# Tuning a minibinder against ribosomal protein uL13

The target is large ribosomal subunit protein uL13, from Bacteria candidate phyla.

Target sequence: MITIDLKNQTLGRAASRVAILLRGKNHPAFRPNVVSGEKVTVLNIDKVRLSGKKVGQKTYKRYSGYPGGLKMIPFKDVFKKNPGFVFRQAVQGMLPKNKLRKALMKNLIVKR

Starting binder sequence: SLAEELRREYDRIREAYRSGAMSRREARYAVQQLLNQLFDAMLEAEDEELVEYEAVKDEAEDLEEALQ

Predicted starting complex, target first:
């Protein structure tokens, strides 16, 4: 039961911190594939700081469903529409690629 | 639910590729269309709904990458 206020924190730093907390603070060598069950609640997700030029240049790729129809969606537009989606994707990308990922992500609670 | 429907579509594509019913190119196209559907669904999803979409998307992205 850890609560983190994301206001004025950069997206990358906040996501990295949350990912570490979701994995737990147990000794790394003792239970590497066990979910700790610790829940992390984040607040003010829409107020996270989108710093740096890389944030402004990031895009999401999308096929339109017809030939030649590739659409690039700017990161800022996706964040504006659903900041929870963006933040959760950032956290997920920092977690180990294993079958526990879904269970770890269930422990992430987003409050706006 | 839509998340369950998209999970079943992922399973269908994976099985079709592994069985040889889809070529590498066909499977890559199908999974890219699935990723579009996941993206659209997740943009409209409530925060509580995202975990199921995230799980399918994670697996679908891994498959798409393997089919490059």

Every structure and binding effect described here is computed, not measured.

## Along helices 2 and 3 and their connecting loop

For Asp62Ser, the predicted binding verdict is neutral. Asp62, on binder helix 3, forms a salt bridge with target Lys97, which serine only grazes. That charge pair appears dispensable, and the starting design remains the baseline.

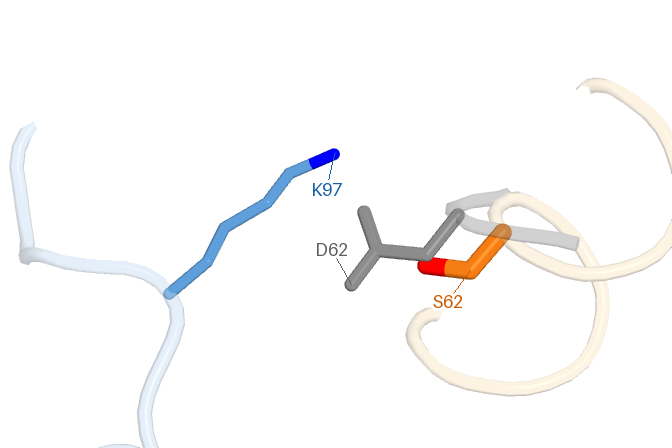
Asp62Ser beside target Lys97, with the old side chain in gray, the new one in orange and the target residue in blue. Only one of the repeated predictions is pictured each time, with dashes for its possible hydrogen bonds; the description keeps to bonds found in a majority of the models.

With Leu43Ala, the binder is predicted to hold the target less firmly. Leu43, on helix 2, rests against target Lys81 and Phe85. Alanine keeps the backbone hydrogen bond to target Asn82 but loses that packing, and binder Val51 leaves target Met105. Leucine's nonpolar bulk probably matters, and it stays.

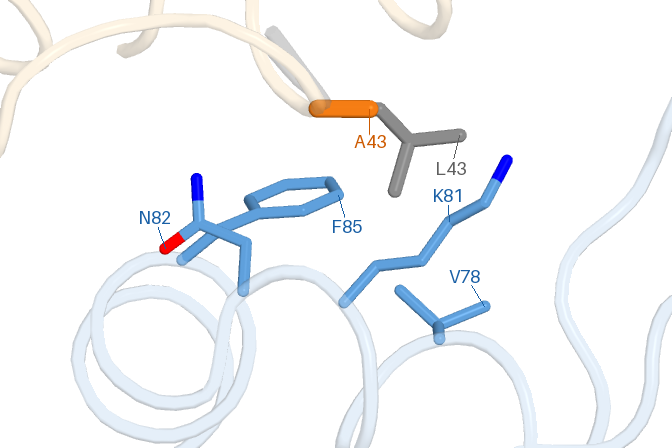
Leu43Ala with target Val78, Lys81, Asn82 and Phe85.

Candidate Glu54Lys is modelled as a severely compromised binder and is dropped. Glu54, on helix 3, lies against target Arg88 and forms a salt bridge with it. The lysine version cannot be placed reliably on the target, so repulsion from Arg88 is only a plausible inference.

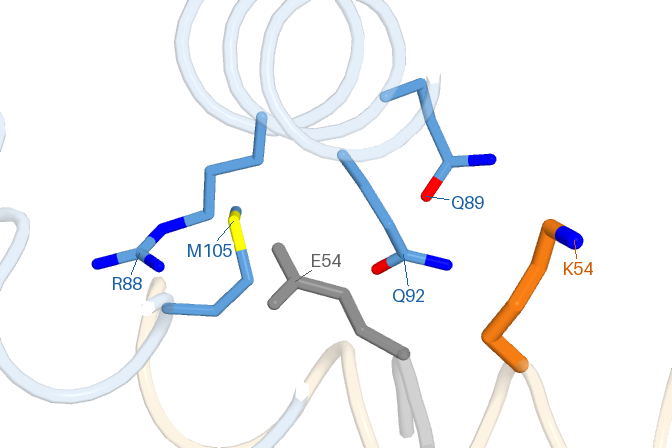
Glu54Lys with target Arg88, Gln89, Gln92 and Met105.

For Asp47Asn, in the binder's loop, the computed verdict is neutral. Asparagine stays against target Val110 and trades a salt bridge with target Arg112 for a hydrogen bond to the Val110 backbone. Binder Val51 also loses target Met105. The gain may offset the losses, and the baseline keeps aspartate.

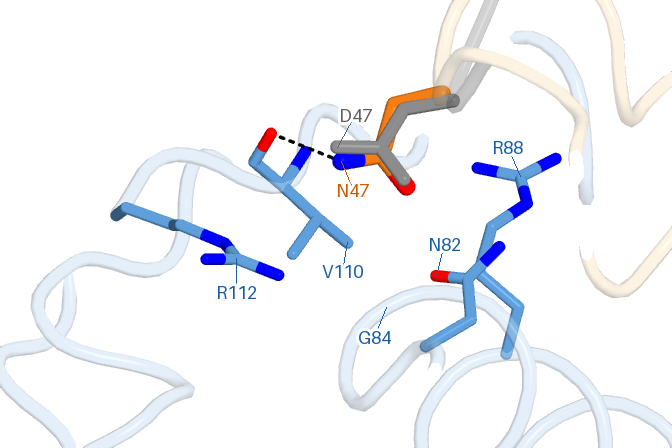
Asp47Asn with target Arg88, Val110 and Arg112.

With Gln33Asp, the binder is expected to hold the target about as firmly. Gln33, on helix 2, only brushes target Gly65, and aspartate finds no lasting partner. Little seems to be at stake here, and the baseline is unchanged.

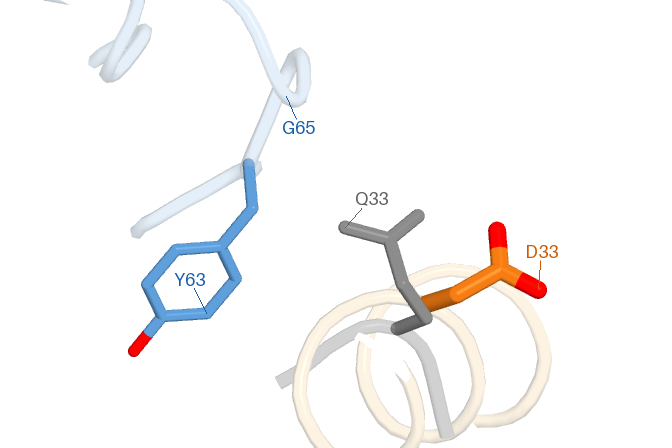
Gln33Asp with target Tyr63 and Gly65.

## Helix 2 opposite target Arg62 and Tyr63

Candidate Asn36Arg is predicted to be an improved binder and becomes the baseline. Asn36 lies against target Arg62 and Tyr63 and hydrogen bonds to the Tyr63 backbone. Arginine gives up that bond but extends the packing to target Ser64, despite bringing its positive charge near Arg62.

Elsewhere, binder Tyr29 gains a hydrogen bond to the backbone of target Gly65, and binder Glu64 gains one to target Tyr63, while binder Phe39 loses target Val78. Broader coverage of this patch may outweigh the repulsion.

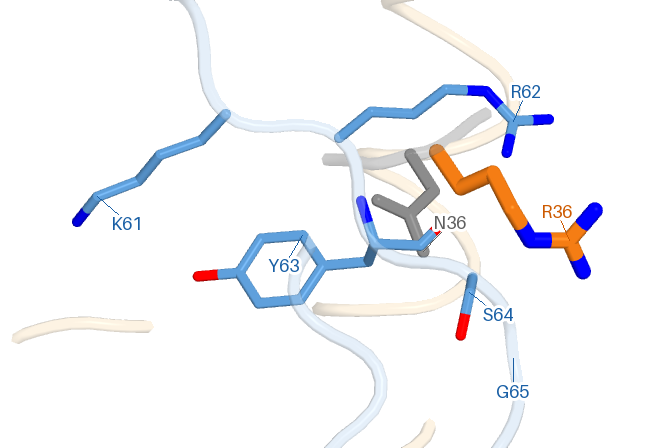
Asn36Arg with target Arg62, Tyr63, Ser64 and Gly65.

For Arg36His, the predicted verdict is unfavorable. Histidine restores the hydrogen bond to the backbone of target Tyr63, and binder Gln33 settles against target Gly65. However, the shorter side chain no longer lies along target Arg62 or Ser64, which suggests that reach matters more than this bond.

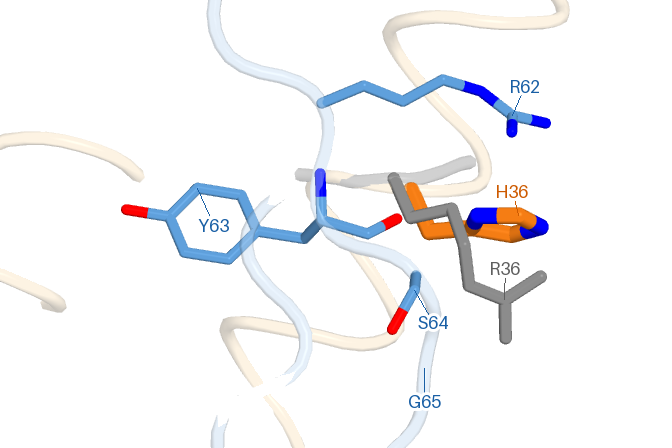
Arg36His with target Arg62, Tyr63, Ser64 and Gly65.

With Arg36Asp, the modelled binder holds the target less firmly, so Arg36 stays. Aspartate forms a salt bridge with target Arg62 and a hydrogen bond to the Tyr63 backbone, and contacts appear elsewhere with target Val78, Gln89 and Gln92. Yet, as with histidine, its own packing shrinks to Tyr63. Complementary charge apparently cannot replace arginine's long contact surface.

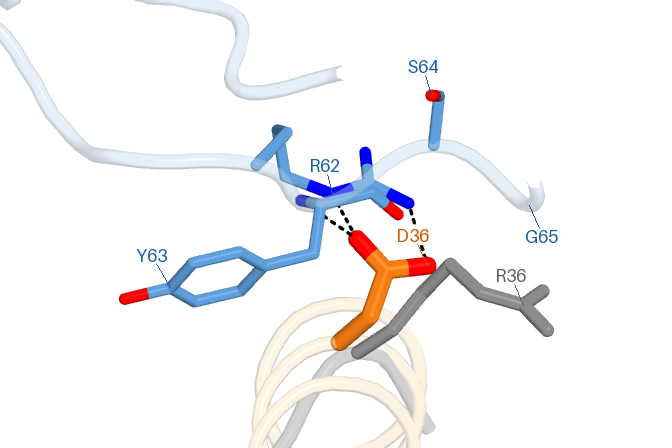
Arg36Asp with target Arg62, Tyr63, Ser64 and Gly65.

## Around target Phe85 and Arg88

Candidate Leu43Lys is computed to be a much poorer binder and is set aside. Leucine's packing against target Lys81 and Phe85 gives way to a complex with no dependable arrangement. Together with the alanine result, this suggests a need for nonpolar bulk, with a positive charge near Lys81 perhaps adding a penalty.

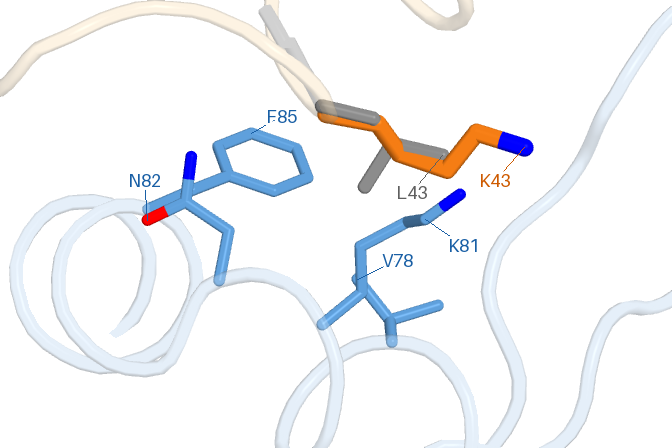
Leu43Lys with target Val78, Lys81, Asn82 and Phe85.

For Glu54Met, the predicted verdict is favorable, and Met54 joins Arg36 in the baseline. Methionine gives up the salt bridge with target Arg88 but nestles against Arg88, Gln89 and Gln92. Binder Asp47 switches its salt bridge from target Arg112 to Arg88, so the design plausibly gains packing while keeping that charge paired.

Binder Leu43 also reaches target Val78, although its backbone hydrogen bond to target Asn82 disappears, as does the bond from binder Tyr29 to target Gly65.

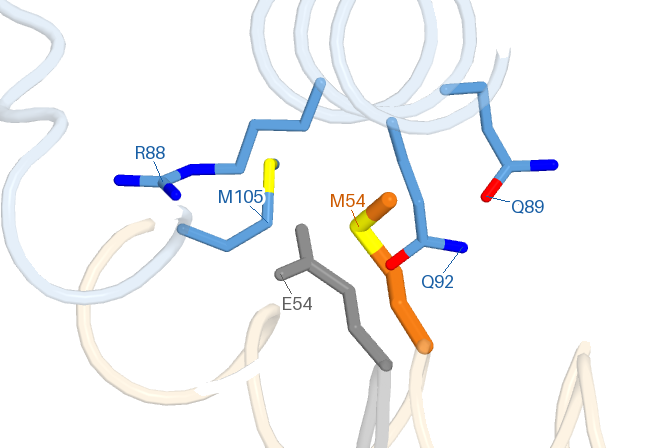
Glu54Met with target Arg88, Gln89, Gln92 and Met105.

With Met54Tyr, the binder is predicted to hold the target far less firmly, so methionine stays. Tyrosine keeps methionine's neighbors, adds target Phe85, and hydrogen bonds to target Gln89 and the Phe85 backbone. Other hydrogen bonds appear too, but binder Val51 loses target Met105, and binder Glu52 loses its salt bridge with target Lys102. The rigid ring may unsettle helix 3, though the contacts do not explain so large a drop.

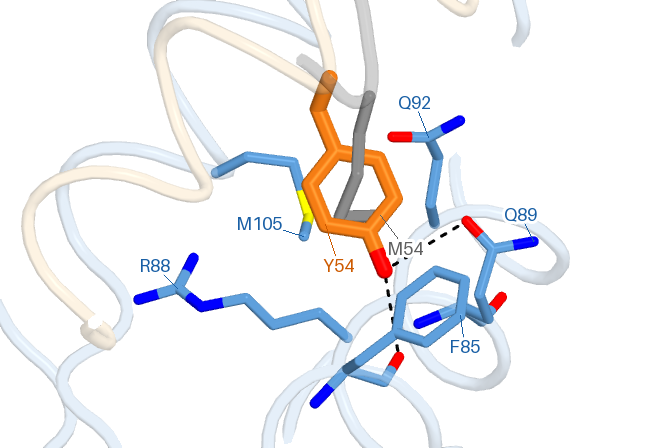
Met54Tyr with target Phe85, Arg88, Gln89, Gln92 and Met105.

Candidate Phe39Tyr is modelled as a badly compromised binder and is not kept. Phe39, on helix 2, sits among target Tyr60, Arg62, Ile73 and Phe85. Tyrosine retains only Arg62, and binder Leu43 loses target Val78. This largely nonpolar site probably offers the added hydroxyl neither room nor a good partner.

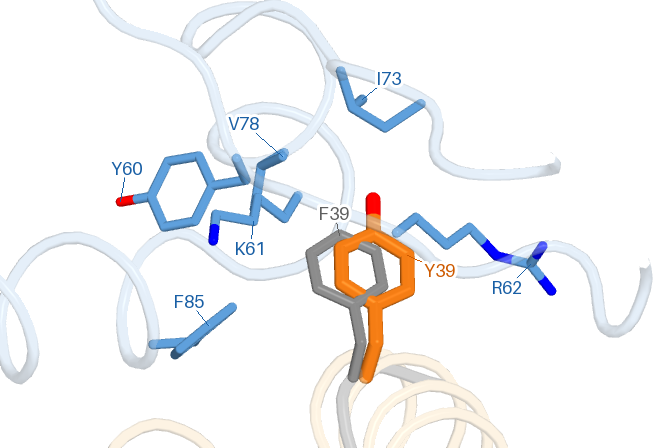
Phe39Tyr with target Tyr60, Arg62, Ile73, Val78 and Phe85.

For Met42Gln, also on helix 2, the computed verdict is neutral, and the baseline stands. Glutamine preserves both the backbone hydrogen bond to target Asn82 and the contact with target Phe85. That ring gains binder Met54 as a neighbor while losing binder Phe39 and Leu43. A polar side chain of similar length seems acceptable here.

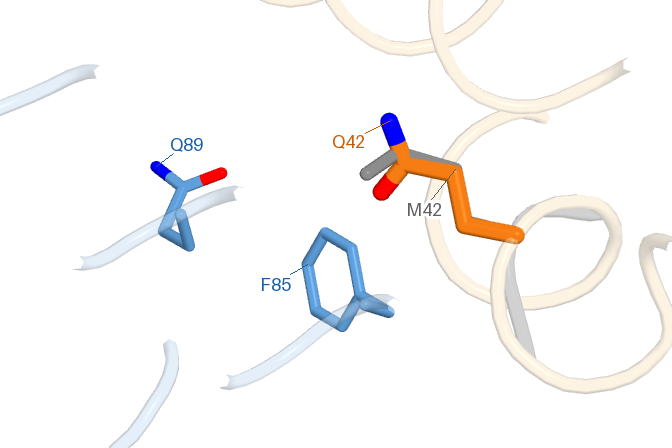
Met42Gln with target Phe85 and Gln89.

## The binder's loop and the charged positions on either side

With Asp47Glu, the binder is expected to hold the target less firmly, so aspartate remains. Glutamate keeps the salt bridge with target Arg88 and still touches target Val110, but loses the hydrogen bond to the Val110 backbone. Binder Val51 also parts from target Met105. Since the charge is unchanged, the extra length is the likely problem.

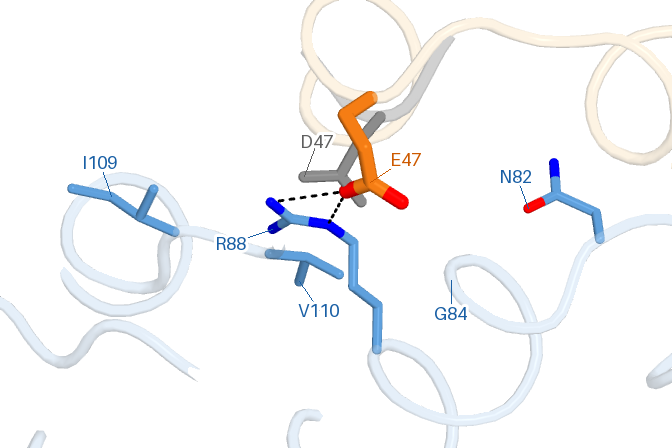
Asp47Glu with target Arg88, Ile109 and Val110.

Candidate Lys57His is predicted to be a better binder, and His57 enters the baseline. Lys57, on helix 3, only skims target Gln89, and histidine has no persistent target contact. Binder Leu43 regains its backbone hydrogen bond to target Asn82 but leaves target Val78, while target Phe85 exchanges binder Phe39 and Leu43 for Met54. Removing a positive charge near a basic surface may help, but the contacts offer no clear explanation.

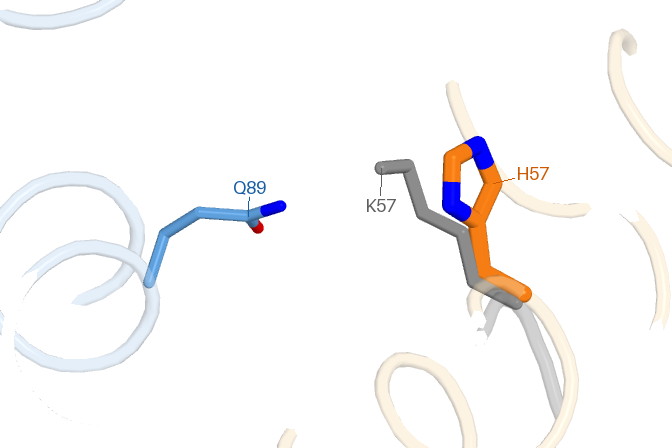
Lys57His with target Gln89.

For Asp47Ala, the predicted verdict is strongly unfavorable, and the substitution is dropped. Alanine cannot form aspartate's salt bridge with target Arg88, and no reliable bound structure emerges. Asparagine was tolerated while binder Glu54 still paired with Arg88. Asp47 may matter more now that it fills that role, or the loop may simply need a short polar side chain.

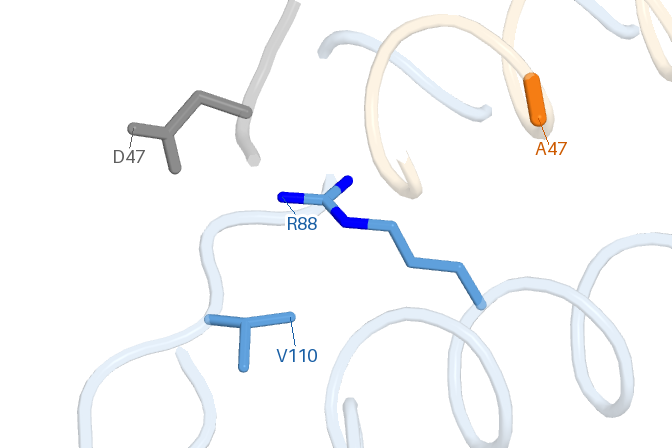
Asp47Ala laid onto the baseline's pose, with target Arg88 and Val110.

With Asp40Gln, the modelled binder holds the target about as firmly, and the baseline keeps Asp40. This helix 2 position loses its salt bridge with target Arg62 and finds no replacement. Binder Arg36 also parts from Arg62, and binder Leu43 loses its bond to target Asn82. New contacts from binder Asp47 to target Val110 and from binder Val51 to target Lys106 may compensate, along with reduced repulsion between the arginines.

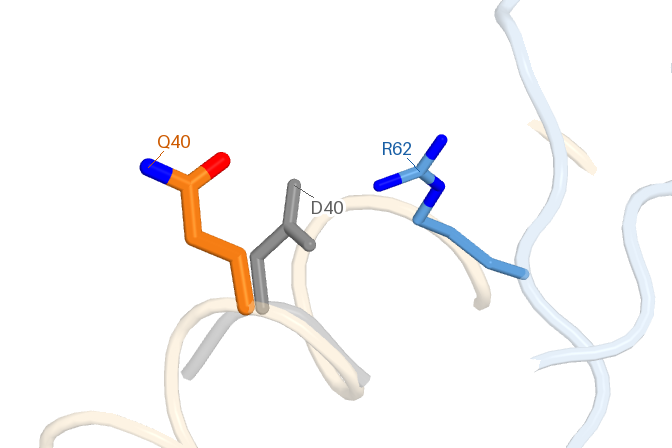
Asp40Gln with target Arg62.

## The whole interface

The best design carries Asn36Arg, Glu54Met and Lys57His. It is predicted to bind far better than the starting design, with a confidently modelled interface.

Final binder sequence: SLAEELRREYDRIREAYRSGAMSRREARYAVQQLLRQLFDAMLEAEDEELVEYMAVHDEAEDLEEALQ

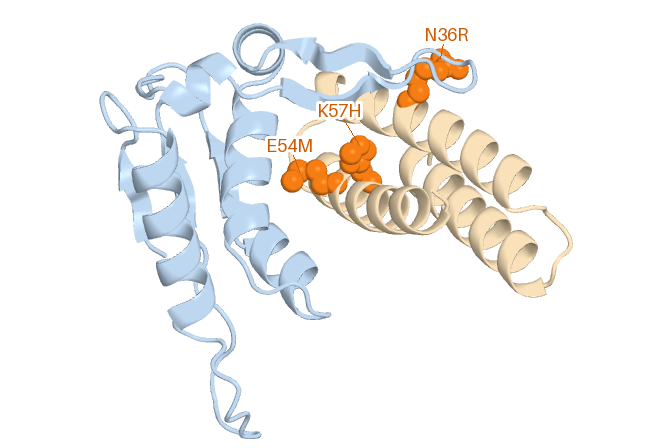
The final complex, with the target in pale blue, the binder in pale orange and the side chains changed by Asn36Arg, Glu54Met and Lys57His as orange spheres.

On binder helix 2, the predictions favor nonpolar anchors: phenylalanine at 39 against target Tyr60, Arg62 and Ile73, and leucine at 43 beside target Lys81. At 36 they favor arginine's long reach across target Tyr63 and Ser64, even over an aspartate that makes a salt bridge.

In the binder's loop and helix 3, they favor flexible methionine at 54 against target Phe85, Arg88, Gln89 and Gln92, with a short aspartate at 47 to pair with Arg88. Histidine is preferred to lysine at 57, for uncertain reasons. Binder positions 33, 40, 42 and 62 each tolerate the one substitution tried, so not every salt bridge is essential.

The changes to avoid, according to these predictions, are lysine at 43 or 54, alanine at 43 or 47, tyrosine at 39 or 54, glutamate at 47, and the shorter side chains tried at 36. Although this target surface is rich in positive charge, side chain fit appears to matter at least as much as charge pairing.